# Fitting a nanobody to a staphylococcal sigma factor

The starting design is a 112-residue nanobody that sits against a largely helical surface of its target, a sigma-70 family RNA polymerase sigma factor from Staphylococcus (possibly just one domain of it).

Target sequence: MRYDKATVKEFILNYHKTINSSDAYNEDIDIDDFFNVNDQAETHDIDNNIEESIFYNELEAVVERVATEKEHNLFLLLCNGVSFEKAGSIFGVKEARAKQMLNKLLDKLELV

Starting nanobody: EVQLVESGGGLVQAGGSLRLSCVASGITIENALLAWYRQPPGNERDWVATILRRLKLDADSVKGRFTVSRDNAKNTLYLQMNSLEPEDTATYYCWDPNNDIWGQGTLVTVSS

The two are predicted to dock like this:
Amino acid sequence: MRYDKATVKEFILNYHKTINSSDAYNEDIDIDDFFNVNDQAETHDIDNNIEESIFYNELEAVVERVATEKEHNLFLLLCNGVSFEKAGSIFGVKEARAKQMLNKLLDKLELV
Amino acid sequence: EVQLVESGGGLVQAGGSLRLSCVASGITIENALLAWYRQPPGNERDWVATILRRLKLDADSVKGRFTVSRDNAKNTLYLQMNSLEPEDTATYYCWDPNNDIWGQGTLVTVSS
């Protein structure tokens, strides 16, 4: 299977830890570093962020194609570190319903 | 103490545009999870848009017409509303889910 449910679920719920670090560096660097190249010996976290960002972009493109509007929005919120409870409250659903919505999305992704 | 104060509502003709503001105090909005809701007369509050860092979500009913944004220097959240329709008539609220704080609302009336 291309998208194992357990693996994708763990990725979605933990991706925010990667983008918080990557977004901070990328946004600060993008403006000032168009004309500068940073070549650092300690780039291991950056390499992991790049692989995860590539997987995220591929996954998000599939989610946009197969998910309902609420499922897609839930995916985006969870990947950005919003809890099930808060994501649910934004859409007027309980935490348990938000978890069901993710599980339904994971079922769709597993069939891709 | 967290406070949110909306402004910018008023009467506008169908097809027109309006920009709502939500001034925050007691929090820094740069990385805050914030949302716009609206309550049409005699109806429940409906989700309109959400912002978190670079993530911007909007409801299908307003997609392509409304844009959420913020100005970090003014600590202000905006909702740019274009191509307004009479169905957009509502009291518009900003909300901070993390602190569970609502603004007082600003009335938007869209006439035919």

Residues are numbered sequentially along each chain, with no antibody numbering scheme. Every structure and every effect on binding here is a computational prediction, and none has been measured.

The nanobody's L33, W47 and W95 gather around the target's I90, whose backbone takes a hydrogen bond from the nanobody's Y37. In CDR2, L52, L55 and L57 lie along the target's N73, L76, L77 and N80. Elsewhere, the nanobody's R54, D60 and N98 meet the target's D23, E69 and K86, respectively.

Each mutant is built on the best design so far, called the parent, and compared with it.

## 1. Positions 33 and 57

How do L to F at position 33 and L to V at position 57 affect the bound state? L33 rests on the target's V82 and I90, and L57 on its N73, L76 and L77.

The bound state is predicted to be strongly destabilised, with no reliable pose. The ring may crowd its site, or valine may be too short, but the two effects cannot be separated.

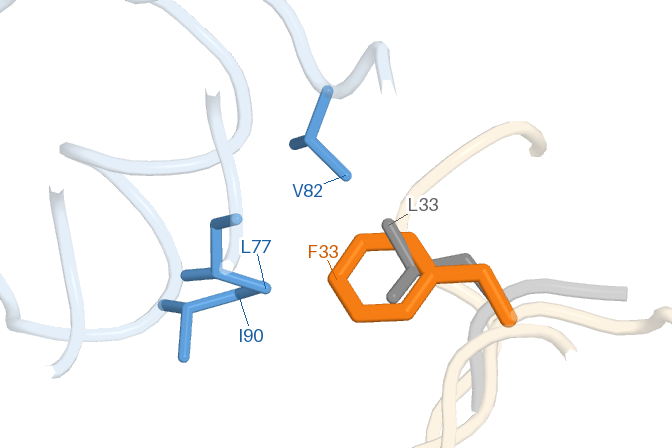
L to F at position 33, overlaid on the parent's pose near V82 and I90, with the old side chain gray, the new one orange and target residues blue. Dashes in these pictures mark polar contacts in a single prediction; the text follows the consensus of the predictions, so the two can differ.

## 2. Positions 53 and 54

Suppose we introduce R to G at position 53 and R to P at position 54. R53 grazes the target's N20, D23 and A24, while R54 forms a salt bridge with D23. Is binding predicted to drop?

Yes, steeply. Neither new residue keeps a stable contact, and the nanobody's W47 loses the target's F91. Removing positive charge beside an aspartate may hurt, and glycine and proline could also reshape the loop.

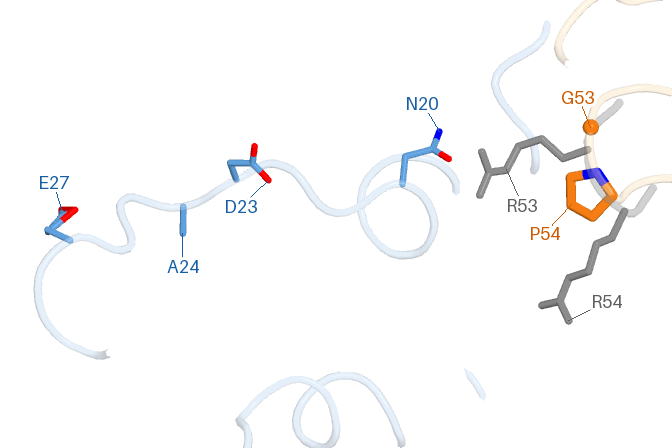
R to G at position 53 and R to P at position 54, near the target's N20, D23 and A24.

## 3. Positions 53, 57 and 98

What happens with R to L at position 53, L to Q at position 57 and N to W at position 98? R53 skims the target around D23, L57 lies on its N73, L76 and L77, and N98 leans on its K86.

Predicted binding deteriorates badly, and no convincing complex emerges. Polar glutamine seems a poor partner for the target's leucines, though any of the substitutions could be responsible.

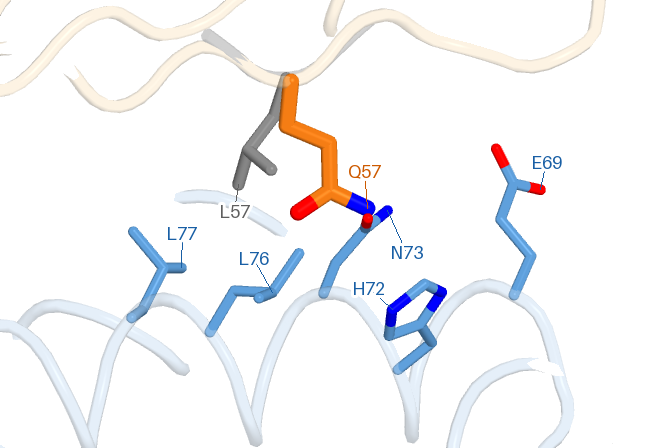
L to Q at position 57, overlaid on the parent's pose beside the target's N73, L76 and L77.

## 4. Position 53

How does a mutant with R to Y at position 53 compare with the parent? The arginine only brushes the target's N20, D23 and A24.

It falls short in predicted affinity. Tyrosine finds no lasting contact. The arginine's charge may help near this acidic stretch even without a close partner.

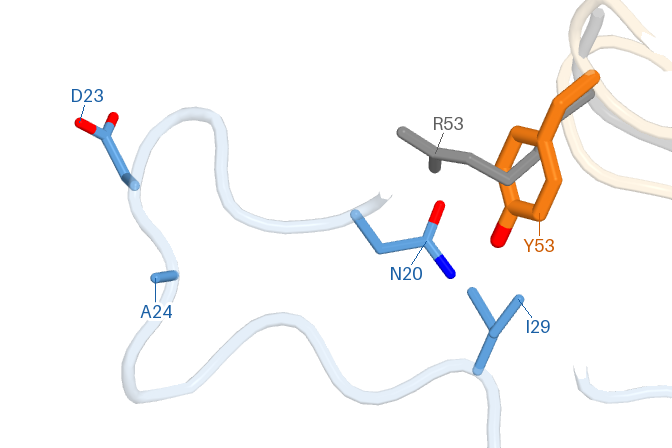
R to Y at position 53, near the target's N20, D23 and A24.

## 5. Positions 33 and 95

Is affinity likely to rise or fall with L to P at position 33 and W to Y at position 95? L33 covers the target's V82 and I90, and W95 its S89 and I90.

It is predicted to fall a long way, leaving no trustworthy pose. Both substitutions trim side chains around I90, and proline may also distort the backbone.

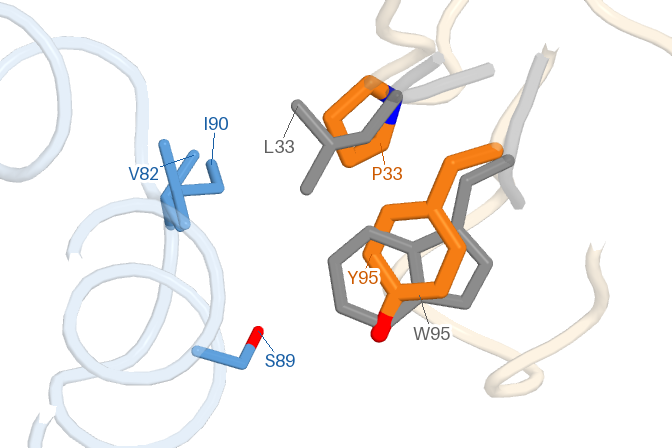
L to P at position 33 and W to Y at position 95, with the target's V82, S89 and I90.

## 6. Position 57

What does L to I at position 57 do to the bound state? The leucine sits against the target's N73, L76 and L77.

The modelled bound state is stabilised, and this mutant becomes the parent. Isoleucine touches the same residues, so the contacts do not explain the gain. Its different branching may simply fit better.

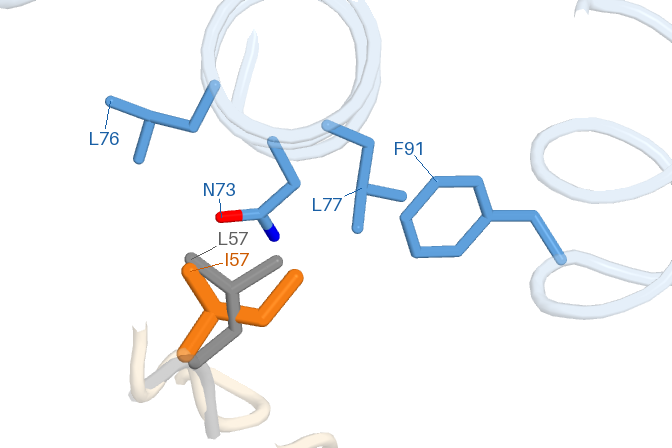
L to I at position 57, against the target's N73, L76 and L77.

## 7. Positions 54, 55 and 98

Take R to N at position 54, L to T at position 55 and N to W at position 98. In this parent R54 has no consistent partner, L55 nestles against the target's L76, L77 and N80, and N98 meets its K86. Is binding predicted to drop?

Yes, sharply. N54 stays unengaged, W98 rests on K86, and T55 hydrogen-bonds to N80 but leaves both leucines. That lost hydrophobic packing is a plausible cause, though it is not isolated.

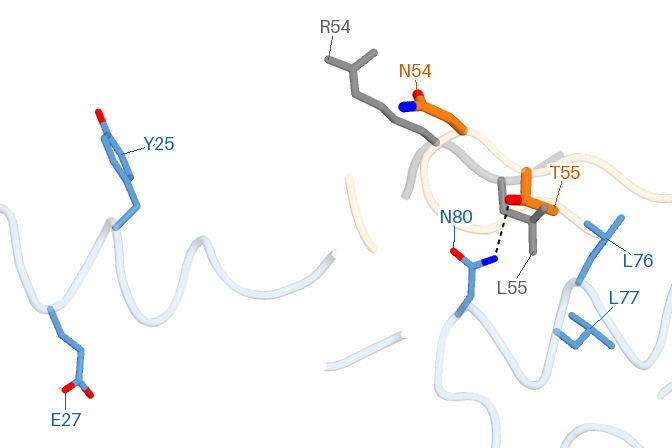
L to T at position 55 and R to N at position 54, with the target's L76, L77 and N80.

## 8. Position 50

What happens to binding with T to Y at position 50? The threonine just reaches the target's L77 and I90.

Binding is predicted to deteriorate severely, with no dependable pose. The much larger ring may not be accommodated among this parent's surrounding side chains.

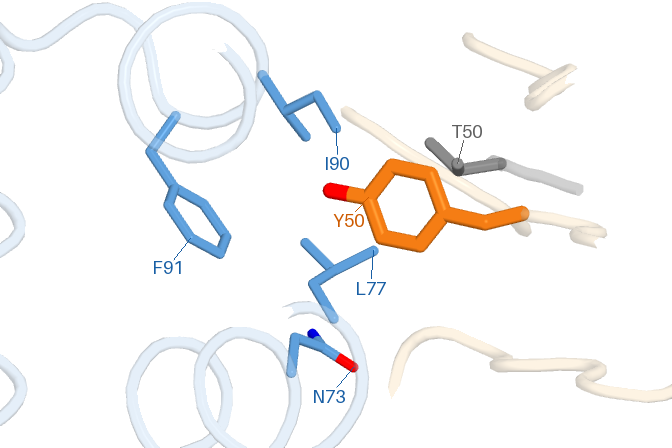
T to Y at position 50, among the target's N73, L77, I90 and F91.

## 9. Position 58

How does D to E at position 58 measure up against the parent? The aspartate lightly touches the target's E69 and N73.

Predicted affinity matches closely, so the parent stays. E58 only grazes E69, while the nanobody's R54 regains its salt bridge to D23 and I57 slips off L76. Keeping the same charge at a marginal contact seems to matter little.

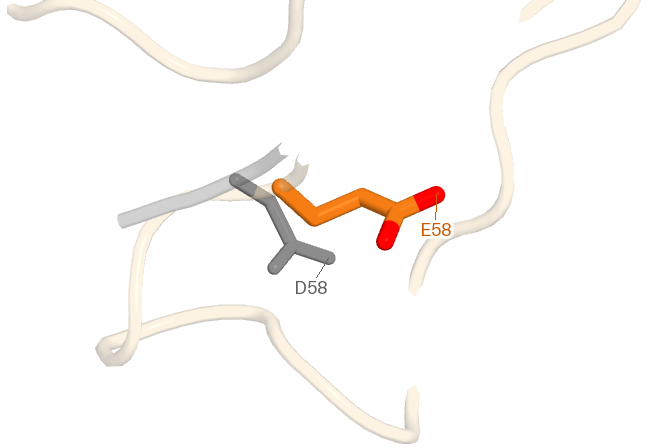
D to E at position 58, with no target residue near enough to be drawn.

## 10. Positions 52 and 98

Would L to F at position 52 and N to D at position 98 gain or lose affinity? L52 now makes only glancing contact with the target's N80 and V82, and N98 lies against its K86.

A gain is predicted, and both substitutions are carried forward. F52 packs against N80 and V82, while D98 stays on K86. Fuller packing and a negative charge beside a lysine could each contribute.

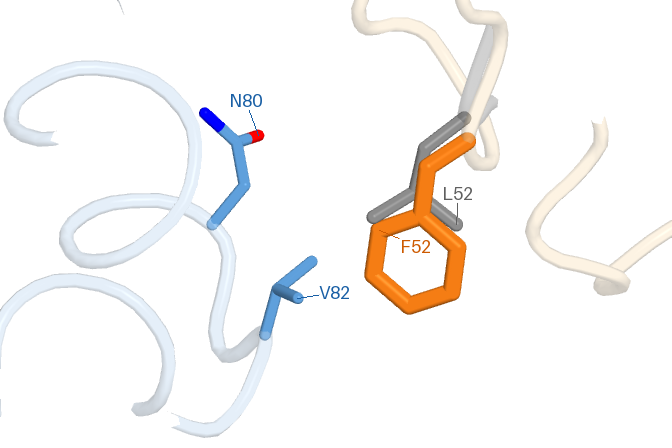
L to F at position 52, beside the target's N80 and V82.

## 11. Position 97

How does the bound state respond to P to N at position 97? The proline skims the target's K86 and S89.

Its predicted stability is about the same, and the substitution is not kept. N97 rests on K86 and hydrogen-bonds to that residue's backbone and to S89. These bonds may only repay the cost of displacing water and losing proline's rigidity.

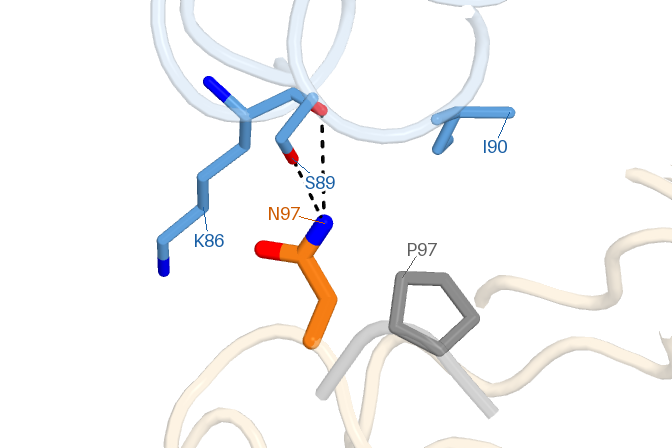
P to N at position 97, near the target's K86 and S89.

## 12. Positions 50 and 97

Now combine T to Y at position 50 with P to N at position 97. T50 brushes the target's L77 and I90, and P97 its K86 and S89. Is binding predicted to drop?

Yes, by a wide margin. Y50 presses on I90 and N97 bonds to S89, but the nanobody's Y37 loses its bond to I90, and W47 leaves I90 and F91. Since N97 alone is neutral, the tyrosine probably displaces these framework contacts.

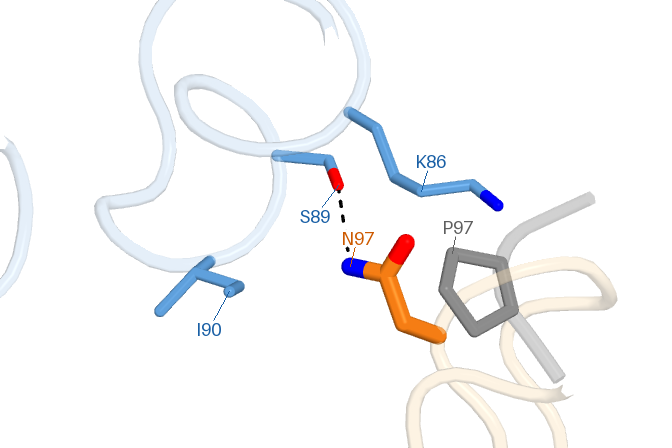
P to N at position 97, with the target's K86, S89 and I90.

## 13. Positions 57 and 98

What happens with I to T at position 57 and D to E at position 98? I57 packs against the target's N73, L76 and L77, and D98 against its K86.

Predicted binding deteriorates. T57 hydrogen-bonds to N73 and keeps L76 but loses L77, while E98 forms a salt bridge with K86. The nanobody's W47 gains E69, and L33 loses V82. The new polar contacts may not make up for the reduced hydrophobic packing.

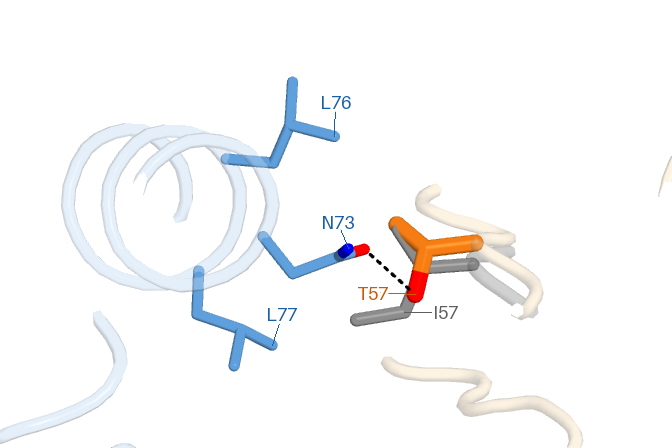
I to T at position 57, against the target's N73, L76 and L77.

## 14. Positions 59 and 95

Where do A to D at position 59 and W to Y at position 95 leave us relative to the parent? A59 grazes the target's E69, and W95 rests on its S89.

Predicted affinity is roughly level, and the parent stays. D59 puts a like charge near E69, and Y95 hardly reaches S89, yet neither shows a cost. This tolerance suggests that proline was the larger problem in mutant 5, although the parents differ.

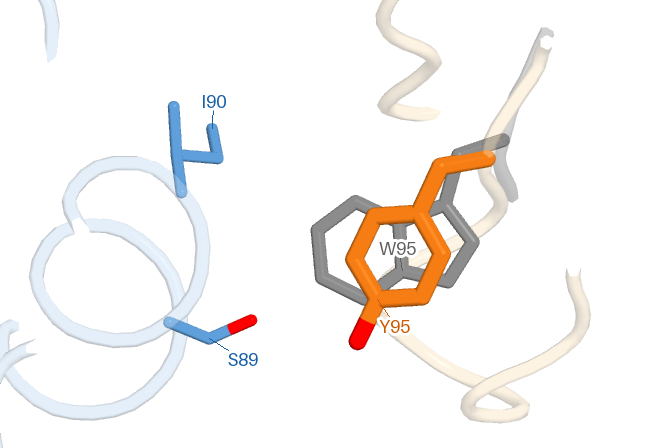
W to Y at position 95, near the target's S89 and I90.

## 15. Positions 52, 54 and 55

Is affinity likely to be gained or lost with F to N at position 52, R to K at position 54 and L to Y at position 55? F52 covers the target's N80 and V82, R54 brushes its I19, and L55 sits on its L76, L77 and N80.

A large loss is predicted, with no credible pose. Asparagine may leave a gap and tyrosine may crowd the helix, but the blame cannot be divided.

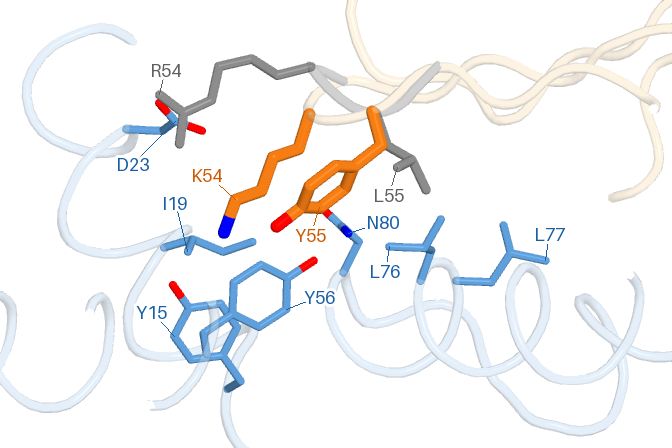
L to Y at position 55 and R to K at position 54, overlaid on the parent's pose near the target's I19, L76, L77 and N80.

## 16. Positions 55 and 57

How do L to I at position 55 and I to R at position 57 affect the bound state? Both old residues lie on the target's L76 and L77, with L55 also touching N80 and I57 touching N73.

The modelled bound state is greatly destabilised, and no pose is convincing. A long, charged arginine on hydrophobic surface is the likelier culprit, though the branching at position 55 may matter too.

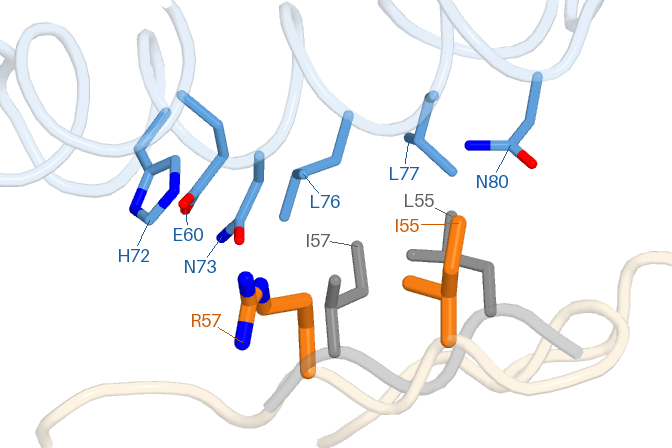
I to R at position 57 and L to I at position 55, around the target's L76 and L77.

## 17. Positions 35, 50 and 100

Suppose we make A to V at position 35, T to Y at position 50 and D to K at position 100. A35 and D100 have no regular target contact, and T50 skims the target's L77 and I90. Is binding predicted to drop?

No, it is predicted to rise, and all three are kept. V35 packs on I90, Y50 lies against N73 and L77 with a hydrogen bond to N73, and K100 stays clear of the target. The nanobody's W47 gains E69, while L33 loses V82 and I57 loses N73 and L77.

Unlike in mutant 12, the tyrosine points toward N73 and the framework keeps its hold on I90. V35 may steer the ring there, but neither its role nor that of K100 is isolated.

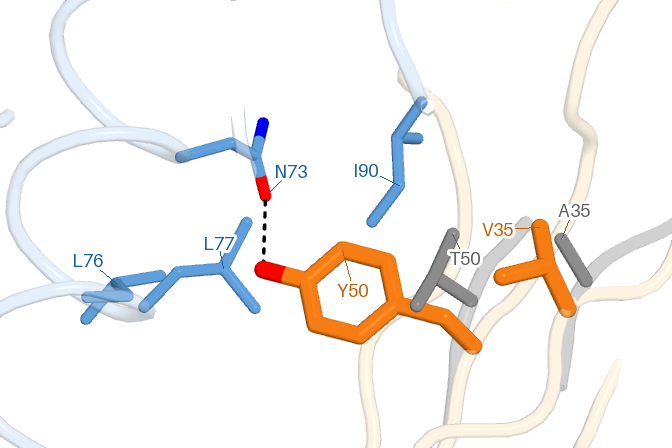
T to Y at position 50 and A to V at position 35, with the target's N73, L77 and I90.

## What this target wants

Mutant 17 is the best design overall, with a confidently modelled interface and far better predicted binding than the start. It carries V35, Y50, F52, I57, D98 and K100.

Final nanobody: EVQLVESGGGLVQAGGSLRLSCVASGITIENALLVWYRQPPGNERDWVAYIFRRLKIDADSVKGRFTVSRDNAKNTLYLQMNSLEPEDTATYYCWDPDNKIWGQGTLVTVSS

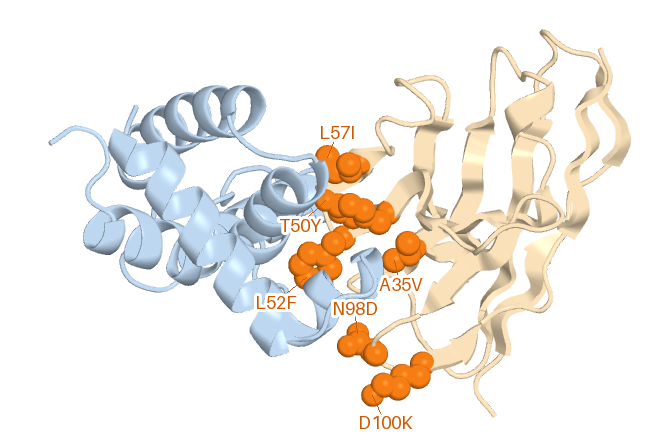
The final complex, with the target pale blue, the nanobody pale orange and side chains that differ from the start as orange spheres.

The predictions favor hydrophobic cover on two patches. Around the target's I90, the nanobody supplies L33, V35 and W47, with Y37 bonding to the backbone. Along the target's N73 to V82, it supplies aromatic rings at 50 and 52, leucine at 55 and isoleucine at 57. Tyrosine at 50 is favored only in the company of V35 and K100.

At the edges, the predictions favor keeping the nanobody's R53, which ends up hydrogen-bonded to the target's N20, and R54, which rests on D23. The nanobody's D98 forms a salt bridge with the target's K86, and D60 keeps a backbone bond to E69 despite their like charges. Positions 58, 59, 95 and 97 tolerate the substitutions tried, at least in some parents.

The predictions argue against disturbing the framework's hold on I90, and every mutant that replaces L33 or L55, or puts a polar residue at 57, fares worse, though always alongside other substitutions. Against this target, an extra hydrogen bond or salt bridge appears to be a poor trade for hydrophobic packing.